The target, an HD domain-containing protein from Actinomycetota: MTAVAVTSHPVIEVVLSRHRAALGADETTYRHHVYRCANYQSALLGADLPDAAALAWAVHDLGIWTAGTFDYLAPSAALVDGFAAELGIAEPDLARTMVFDHHGVRPRADRLVETFRIADRVDVSHGLLRSGLDAAFVRAVVERFPYRGFHRFLVRSAVRHGVRHPVRPLPMLRW

The starting design, a 77-residue minibinder: SSGEGQPQIDEIVAFVKEASKDPERPLANAVEIASMVSKLPDEVIDRLKDRLASEDLDEDNPLVIMYLTVISSFNDD

Predicted starting complex, target first:
């Protein structure tokens, strides 16, 4: 069994505990998504997760709750600078880029940005697209961090947004 | 049995592959996929997911990602 390497990360925990009230009933669902993705990116990198990537994961979807919108990339990215300054995290521009590009469809040249994008895709697809990650590893990650209705949340949120914005129902996807 | 629901699984897999080539109707195709999956018992949905995980789908195709997310929302613990 491949070991789940990221089970508690100090940067992730600071960001999530700061937003516990905003996340409300969705806290566990979001926490698990963040930690699944952190493990997928670490495995794709073959290395420990950089603090900039951990910060990017922690904030990447928070705009859904902090700004109340499924058009959440900019509100999520806006959280990066404050936490980077507070926590002494280098490369806030790279963390913002990971947040902005994580739904991009084109491969990226920067390895952190690309592995971030791929890791989110693995989780959004319920591990049905594994991008070379070992199936037993993905199962171990999901066993440690169960989905807790994550995909139902994504679809319900997209439907609610699409009813209000039928021309661009999935605003986070950047073609 | 392993044969129960198999024609519906085959139909959905074929539809996903064809719909993934159609950038003009992504939402209509997503609704049709959801409709077909919503009629399946939970155990058949799990087998559908296993089947899709073994398909050679283009992981960089955003339509593939969207349709798999829709399917993944069914029987989602």
């Amino acid at each position: 069994m491949t070991a789940v390497a990221v089970t508690s990360h100090p940067v992730i925990e600071v960001v999530l505990s700061r937003h516990r009230a905003a996340l409300g009933a969705d806290e566990t669902t979001y926490r698990h998504h963040v930690y699944r993705c952190a493990n997928y990116q670490s495995a794709l990198l073959g290395a420990d997760l950089p603090d900039a990537a951990a910060l990017a994961w922690a904030v990447h979807d928070l705009g859904i709750w902090t700004a109340g919108t499924f058009d959440y990339l900019a509100p999520s990215a806006a959280l990066v600078d404050g936490f980077a300054a507070e926590l002494g995290i280098a490369e806030p521009d790279l963390a913002r880029t990971m947040v902005f590009d994580h739904h991009g469809v084109r491969p990226r040249a920067d390895r952190l940005v690309e592995t971030f994008r791929i890791a989110d895709r693995v989780d959004v697809s319920h591990g049905l697209l594994r991008s070379g990650l070992d199936a037993a590893f993905v199962r171990a990650v999901v066993e440690r961090f169960p989905y807790r209705g994550f995909h139902r949340f994504l679809v319900r949120s997209a439907v609610r947004h699409g009813v209000r914005h039928p021309v661009r129902p999935l605003p986070m996807l950047r073609w | 049995s392993s044969g129960e629901g198999q024609p519906q699984i085959d139909e959905i897999v074929a539809f996903v592959k064809e719909a993934s080539k159609d950038p003009e109707r992504p939402l209509a195709n997503a609704v049709e996929i959801a409709s077909m999956v919503s009629k399946l018992p939970d155990e058949v949905i799990d087998r559908l997911k296993d089947r899709l995980a073994s398909e050679d789908l283009d992981e960089d195709n955003p339509l593939v990602i969207m349709y798999l997310t829709v399917i993944s929302s069914f029987n989602d613990d």

The site on the target mixes hydrophobic residues, including V124, L128, L129 and V155, with histidines H126 and H151 and arginines R117, R121 and R152. The binder meets it mainly with its fourth helix and the loops on either side. None of these binders has been made or assayed, so every structure and outcome here is a prediction. Each trial mutates the best design so far, the baseline, and is judged against it.

The first trial pairs P62V with L63V, and if tested, it should come out about level with the baseline. Both positions lie early in the binder's fourth helix. P62 rests on the target's V105, and valine keeps that contact while also reaching L173 and W175. Position 63 has no lasting hold on the target either way. Elsewhere, binder L27 loses touch with target P169, which may offset the added packing. Neither mutation is kept.

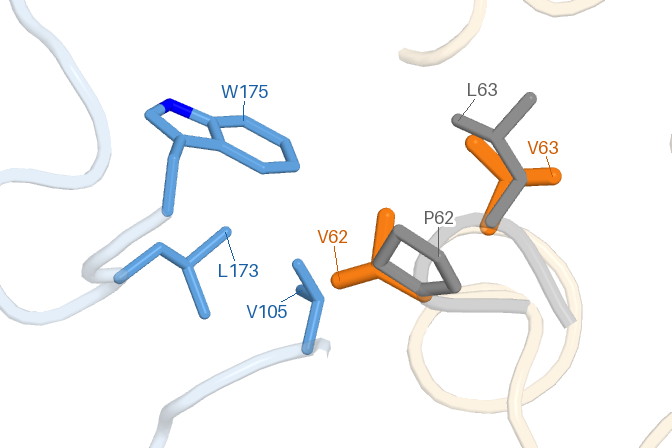
P62V and L63V near target V105, L173 and W175, with old side chains in gray, new ones in orange and target residues in blue. Each close-up shows one of several predicted models, with close polar atoms joined by dashes; the text goes by what most predictions agree on, which may be fewer bonds.

Next come L63M and V64Q, which our model estimates diminish binding. Position 63 still contributes no stable contact. V64, however, lies against the target's L129, and glutamine gives that up, although binder L52 and L57 pick up contacts with target L128 and L129. A polar amide is plausibly a poor partner for leucine, but the two mutations are not tested separately.

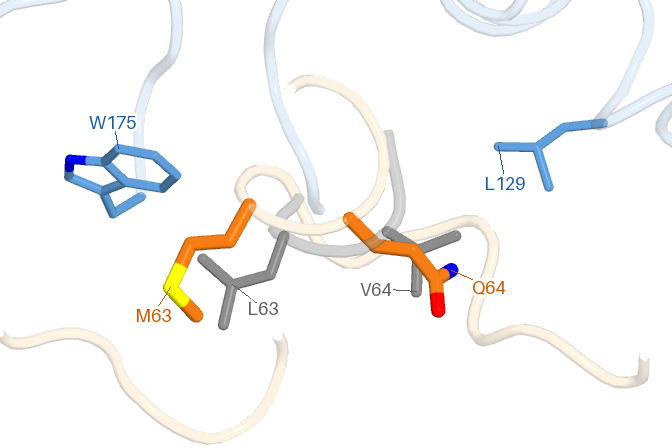
V64Q and L63M, shown with target L129 and W175.

The predicted effect of A53D with E59G on affinity is detrimental. In the third helix, D53 keeps alanine's contact with target L128 and adds a salt bridge to R130. E59, in the loop before the fourth helix, forms a salt bridge with target R121, leans on L129 and hydrogen bonds to the side chain and backbone of S131. Glycine retains only the backbone hydrogen bond to R121. Those losses probably outweigh the new charge pair, though either mutation could contribute.

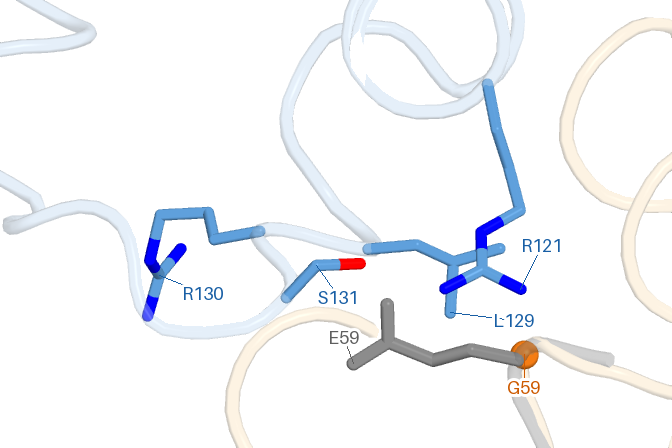
E59G, shown with target R121, L129, R130 and S131.

For the variant carrying I65M and L68M, the computed verdict is a severely impaired binder. In the fourth helix, I65 sits against target R121, and L68 against S125, L128 and L129. The methionines touch the same residues, so the contacts don't explain the drop. Perhaps branched side chains fit this surface better than longer, more flexible ones.

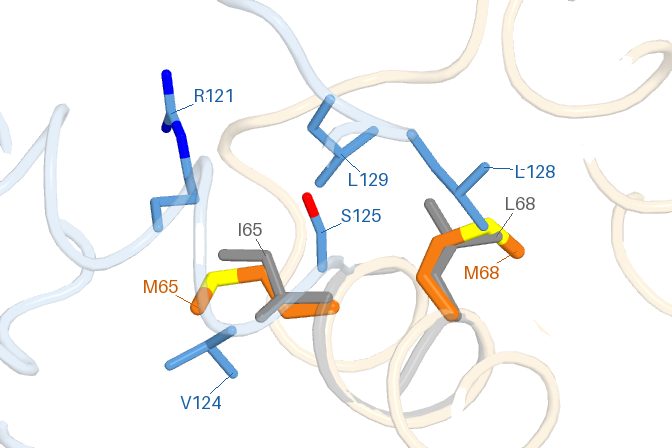
L68M and I65M, shown with target R121, V124, S125, L128 and L129.

For D60T, the call is weaker predicted binding than the baseline. The binder's loop residue D60 forms salt bridges with target R117 and R121, whereas threonine only grazes V105 and R121. A short, neutral side chain seems to offer these arginines too little.

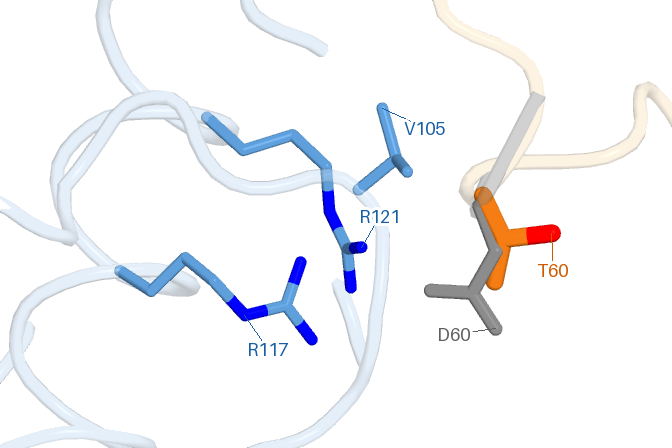
D60T, shown with target V105, R117 and R121.

Were the binder to take on T69D, the expected result would be a large loss of binding. T69, in the fourth helix, hydrogen bonds to the backbone of target V124 and nestles against V124 and L154. With aspartate, the binder cannot be placed reliably, so there are no new contacts to read. A likely reason is that threonine supplies both a hydroxyl and a methyl group, while aspartate brings a charge into greasy surroundings.

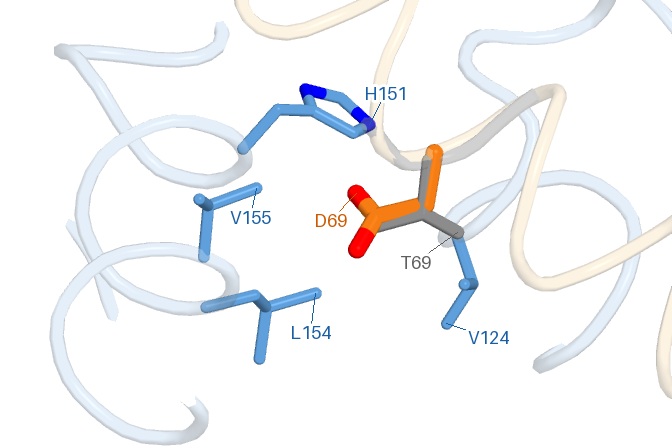
T69D, shown with target V124, H151, L154 and V155.

If A53P is tested, it should come out behind the baseline. Proline keeps alanine's contact with target L128 and also touches R130, so lost packing is not the evident cause. The cost may lie within the binder's third helix, since proline lacks the backbone amide hydrogen that helices rely on.

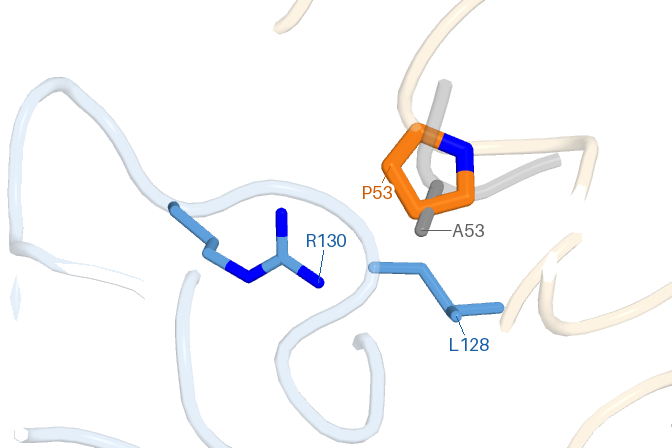
A53P, shown with target L128 and R130.

Our model estimates that M66Y reduces binding. M66, in the fourth helix, rests on target L170, and tyrosine extends that contact to P169 and W175. Binder P26 and L27 change contacts too, while V64 leaves target L129 and D76 leaves target G149. The bulky ring may win its extra contacts by disturbing the fit elsewhere.

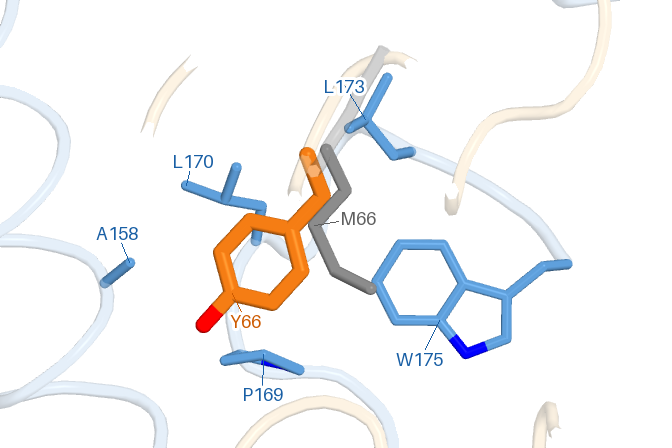
M66Y, shown with target A158, P169, L170, L173 and W175.

The expected effect of E59W on affinity is strongly detrimental. Tryptophan preserves the backbone hydrogen bond to target R121 and the contact with L129, but loses glutamate's salt bridge and its hydrogen bonds to S131. Binder D60 also loses its bridge to R121, and A53 and V64 come away from the target's leucines. A large aromatic apparently cannot stand in for this carboxylate.

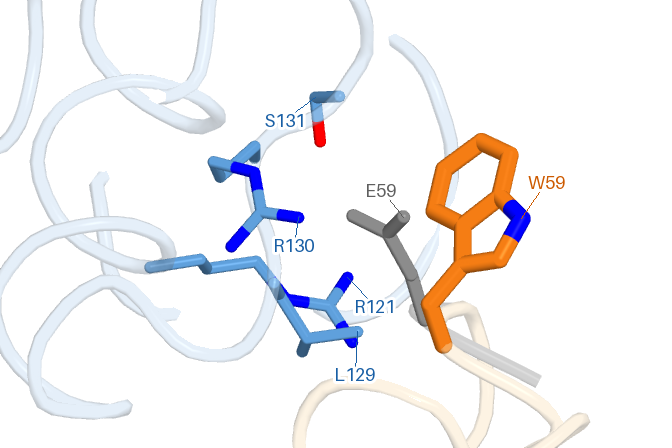
E59W, shown with target R121, L129, R130 and S131.

For the N75D variant, the computed verdict is an improved binder. N75, in the binder's C-terminal tail, has no settled contact, and aspartate only brushes target H126. More happens nearby: binder K49 now lies against H126 and L128, and D76 gains a hydrogen bond to H126 while losing the one from its backbone to R152. The benefit may therefore be indirect, coming from how the tail settles. N75D is carried forward into a new baseline.

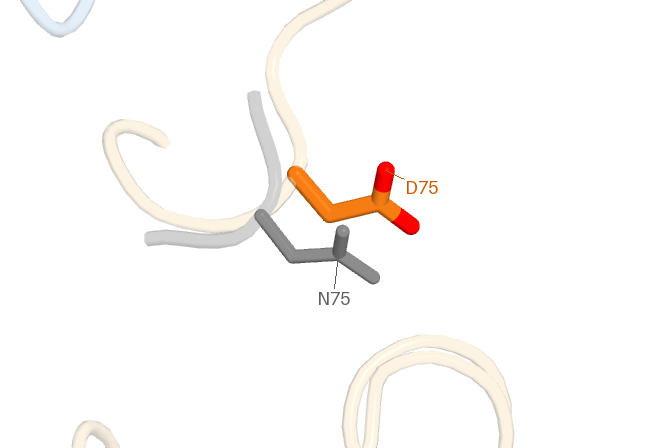
A close-up of N75D on the binder.

For D60N, the call is essentially unchanged predicted binding. In this baseline, D60 forms a salt bridge only with target R121, and asparagine replaces it with a hydrogen bond to the same residue. Set beside the earlier threonine, this suggests that a firm polar link may matter more than the charge itself, though the two trials start from different baselines. D60 stays.

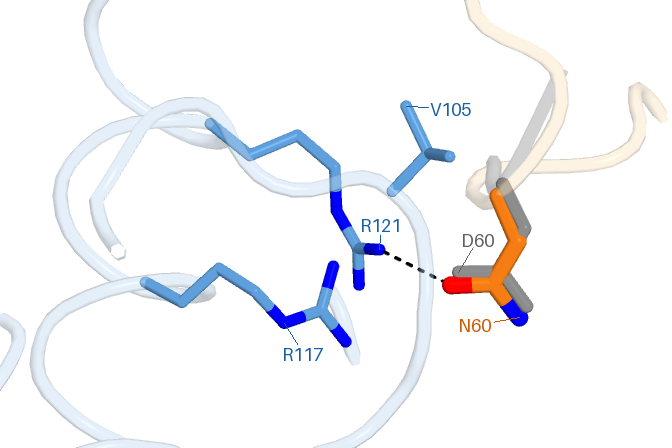
D60N, shown with target V105, R117 and R121.

Were the binder to take on E59Y and D75Q, predicted binding would fall sharply. Tyrosine lies against target L128 and L129 but loses all of glutamate's polar links to R121 and S131. Glutamine at 75 skims H126 much as aspartate does. Binder K49 also parts from H126 and L128, and D60 loses its bridge to R121. The result fits the earlier replacements of E59, but removing D75 may share the blame.

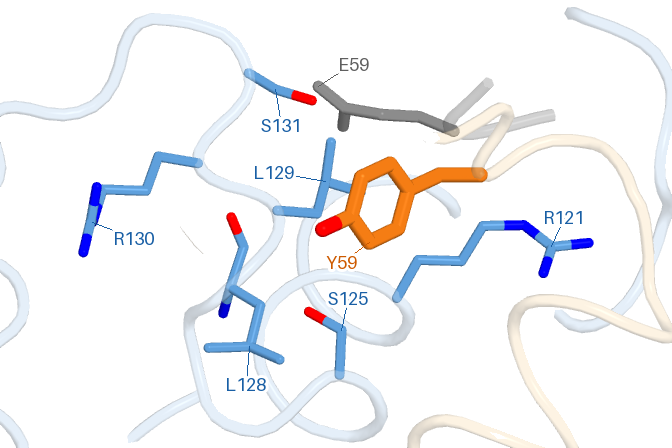
E59Y, shown with target R121, S125, L128, L129, R130 and S131.

If P26A and S72P are tested together, they should come out ahead of the baseline. Position 26, in the second helix, has no stable target contact before or after. S72, just past the fourth helix, touches target H126 and H151, and proline gives up both as the binder shifts on the target. Binder D60 regains its bridge to R117, the backbone of L68 hydrogen bonds to H126, and V70 meets V155. Meanwhile, binder K49 leaves H126, and S73 leaves H151 and R152. Proline may stiffen the loop in a way that favors this placement, but neither mutation can be credited alone. Both join the baseline.

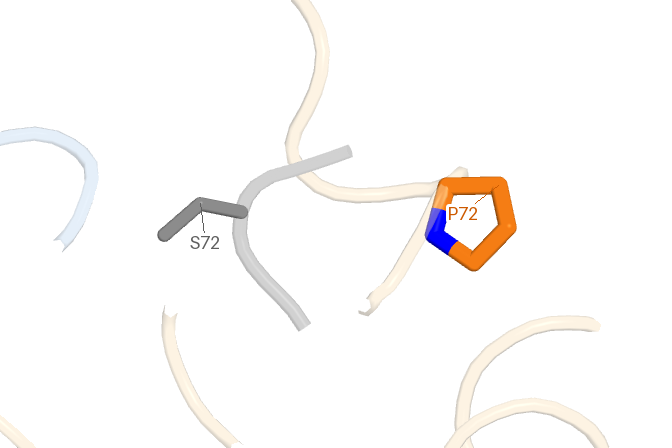
S72P, with the old binder laid onto the new pose.

Our model estimates that K49Q weakens binding. Lysine and glutamine at this third-helix position both touch target L128. The visible change is in the binder's tail, where D75 loses the hydrogen bond it now makes to H126 and picks up a contact with Y147. The lysine's positive charge may help position that acidic tail.

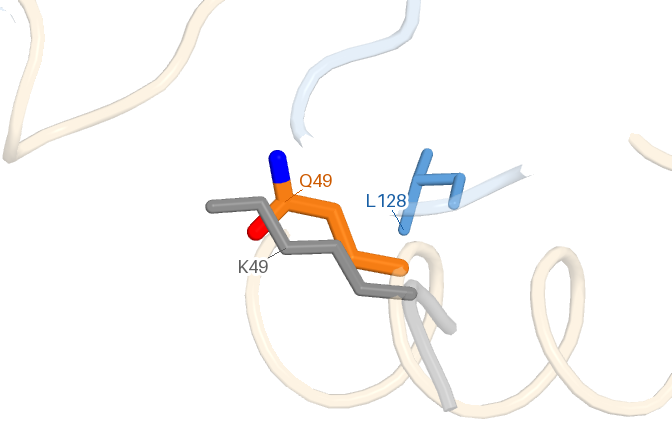
K49Q, shown with target L128.

From S2P, no real effect on affinity is expected. The position lies in the binder's N-terminal loop, and neither serine nor proline engages the target in any lasting way, which probably explains the indifference. The baseline keeps its serine.

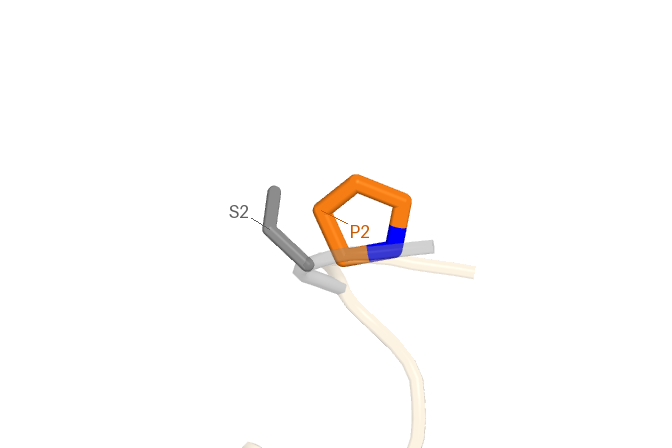
A close-up of S2P on the binder.

For the D60E variant, the computed verdict is a roughly equivalent binder. Glutamate keeps aspartate's salt bridges to target R117 and R121. Its extra length also brings it near the target's E114, and repulsion between the like charges may cancel any benefit of the longer reach. The mutation is not kept.

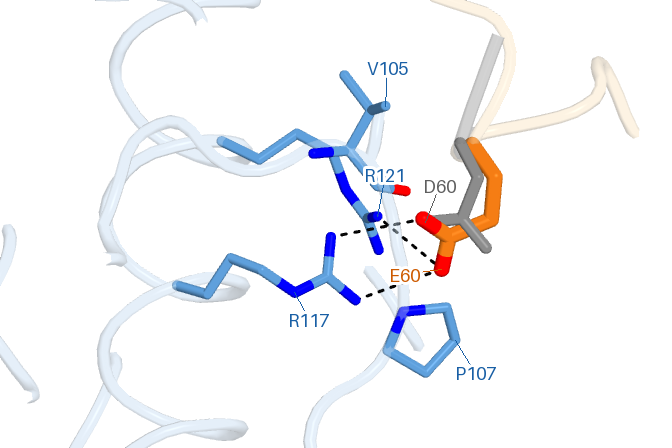
D60E, shown with target V105, P107, R117 and R121.

The best design overall carries P26A, S72P and N75D, and is predicted to bind far better than the start. Its sequence is: SSGEGQPQIDEIVAFVKEASKDPERALANAVEIASMVSKLPDEVIDRLKDRLASEDLDEDNPLVIMYLTVIPSFDDD

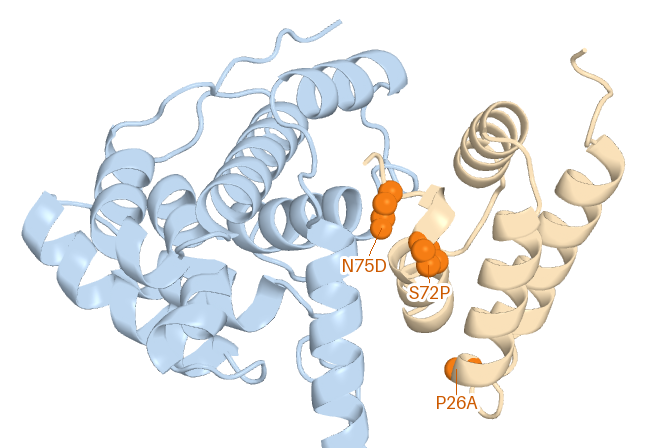
The final complex, with the target in pale blue, the binder in pale orange and the side chains at P26A, S72P and N75D as orange spheres.

The predictions favor a binder with a polar anchor ahead of a largely hydrophobic helix. Glutamate at binder position 59 ties into target R121 and S131, and every variant replacing it fares worse. Position 60 wants a side chain that can bond to the neighboring arginines: aspartate, glutamate and asparagine each serve where tried, while threonine falls short. Along the helix, the favored set is V64, I65, M66 and L68 against target L129, R121, L170 and L128, with T69 hydrogen bonding to the backbone of V124. From the third helix, K49 and A53 also cover target L128.

Beyond the fourth helix, the predictions favor proline at 72, tested only alongside alanine at 26, and an acidic tail in which D75 hydrogen bonds to target H126 and D77 pairs with R152. They argue against aromatics at 59 or 66, aspartate at 69, proline at 53, glutamine at 49 and probably 64, and paired methionines at 65 and 68. Touching more of this target is not enough in itself: the predicted gains come from mutations that make little direct contact and appear to help other residues settle onto the site.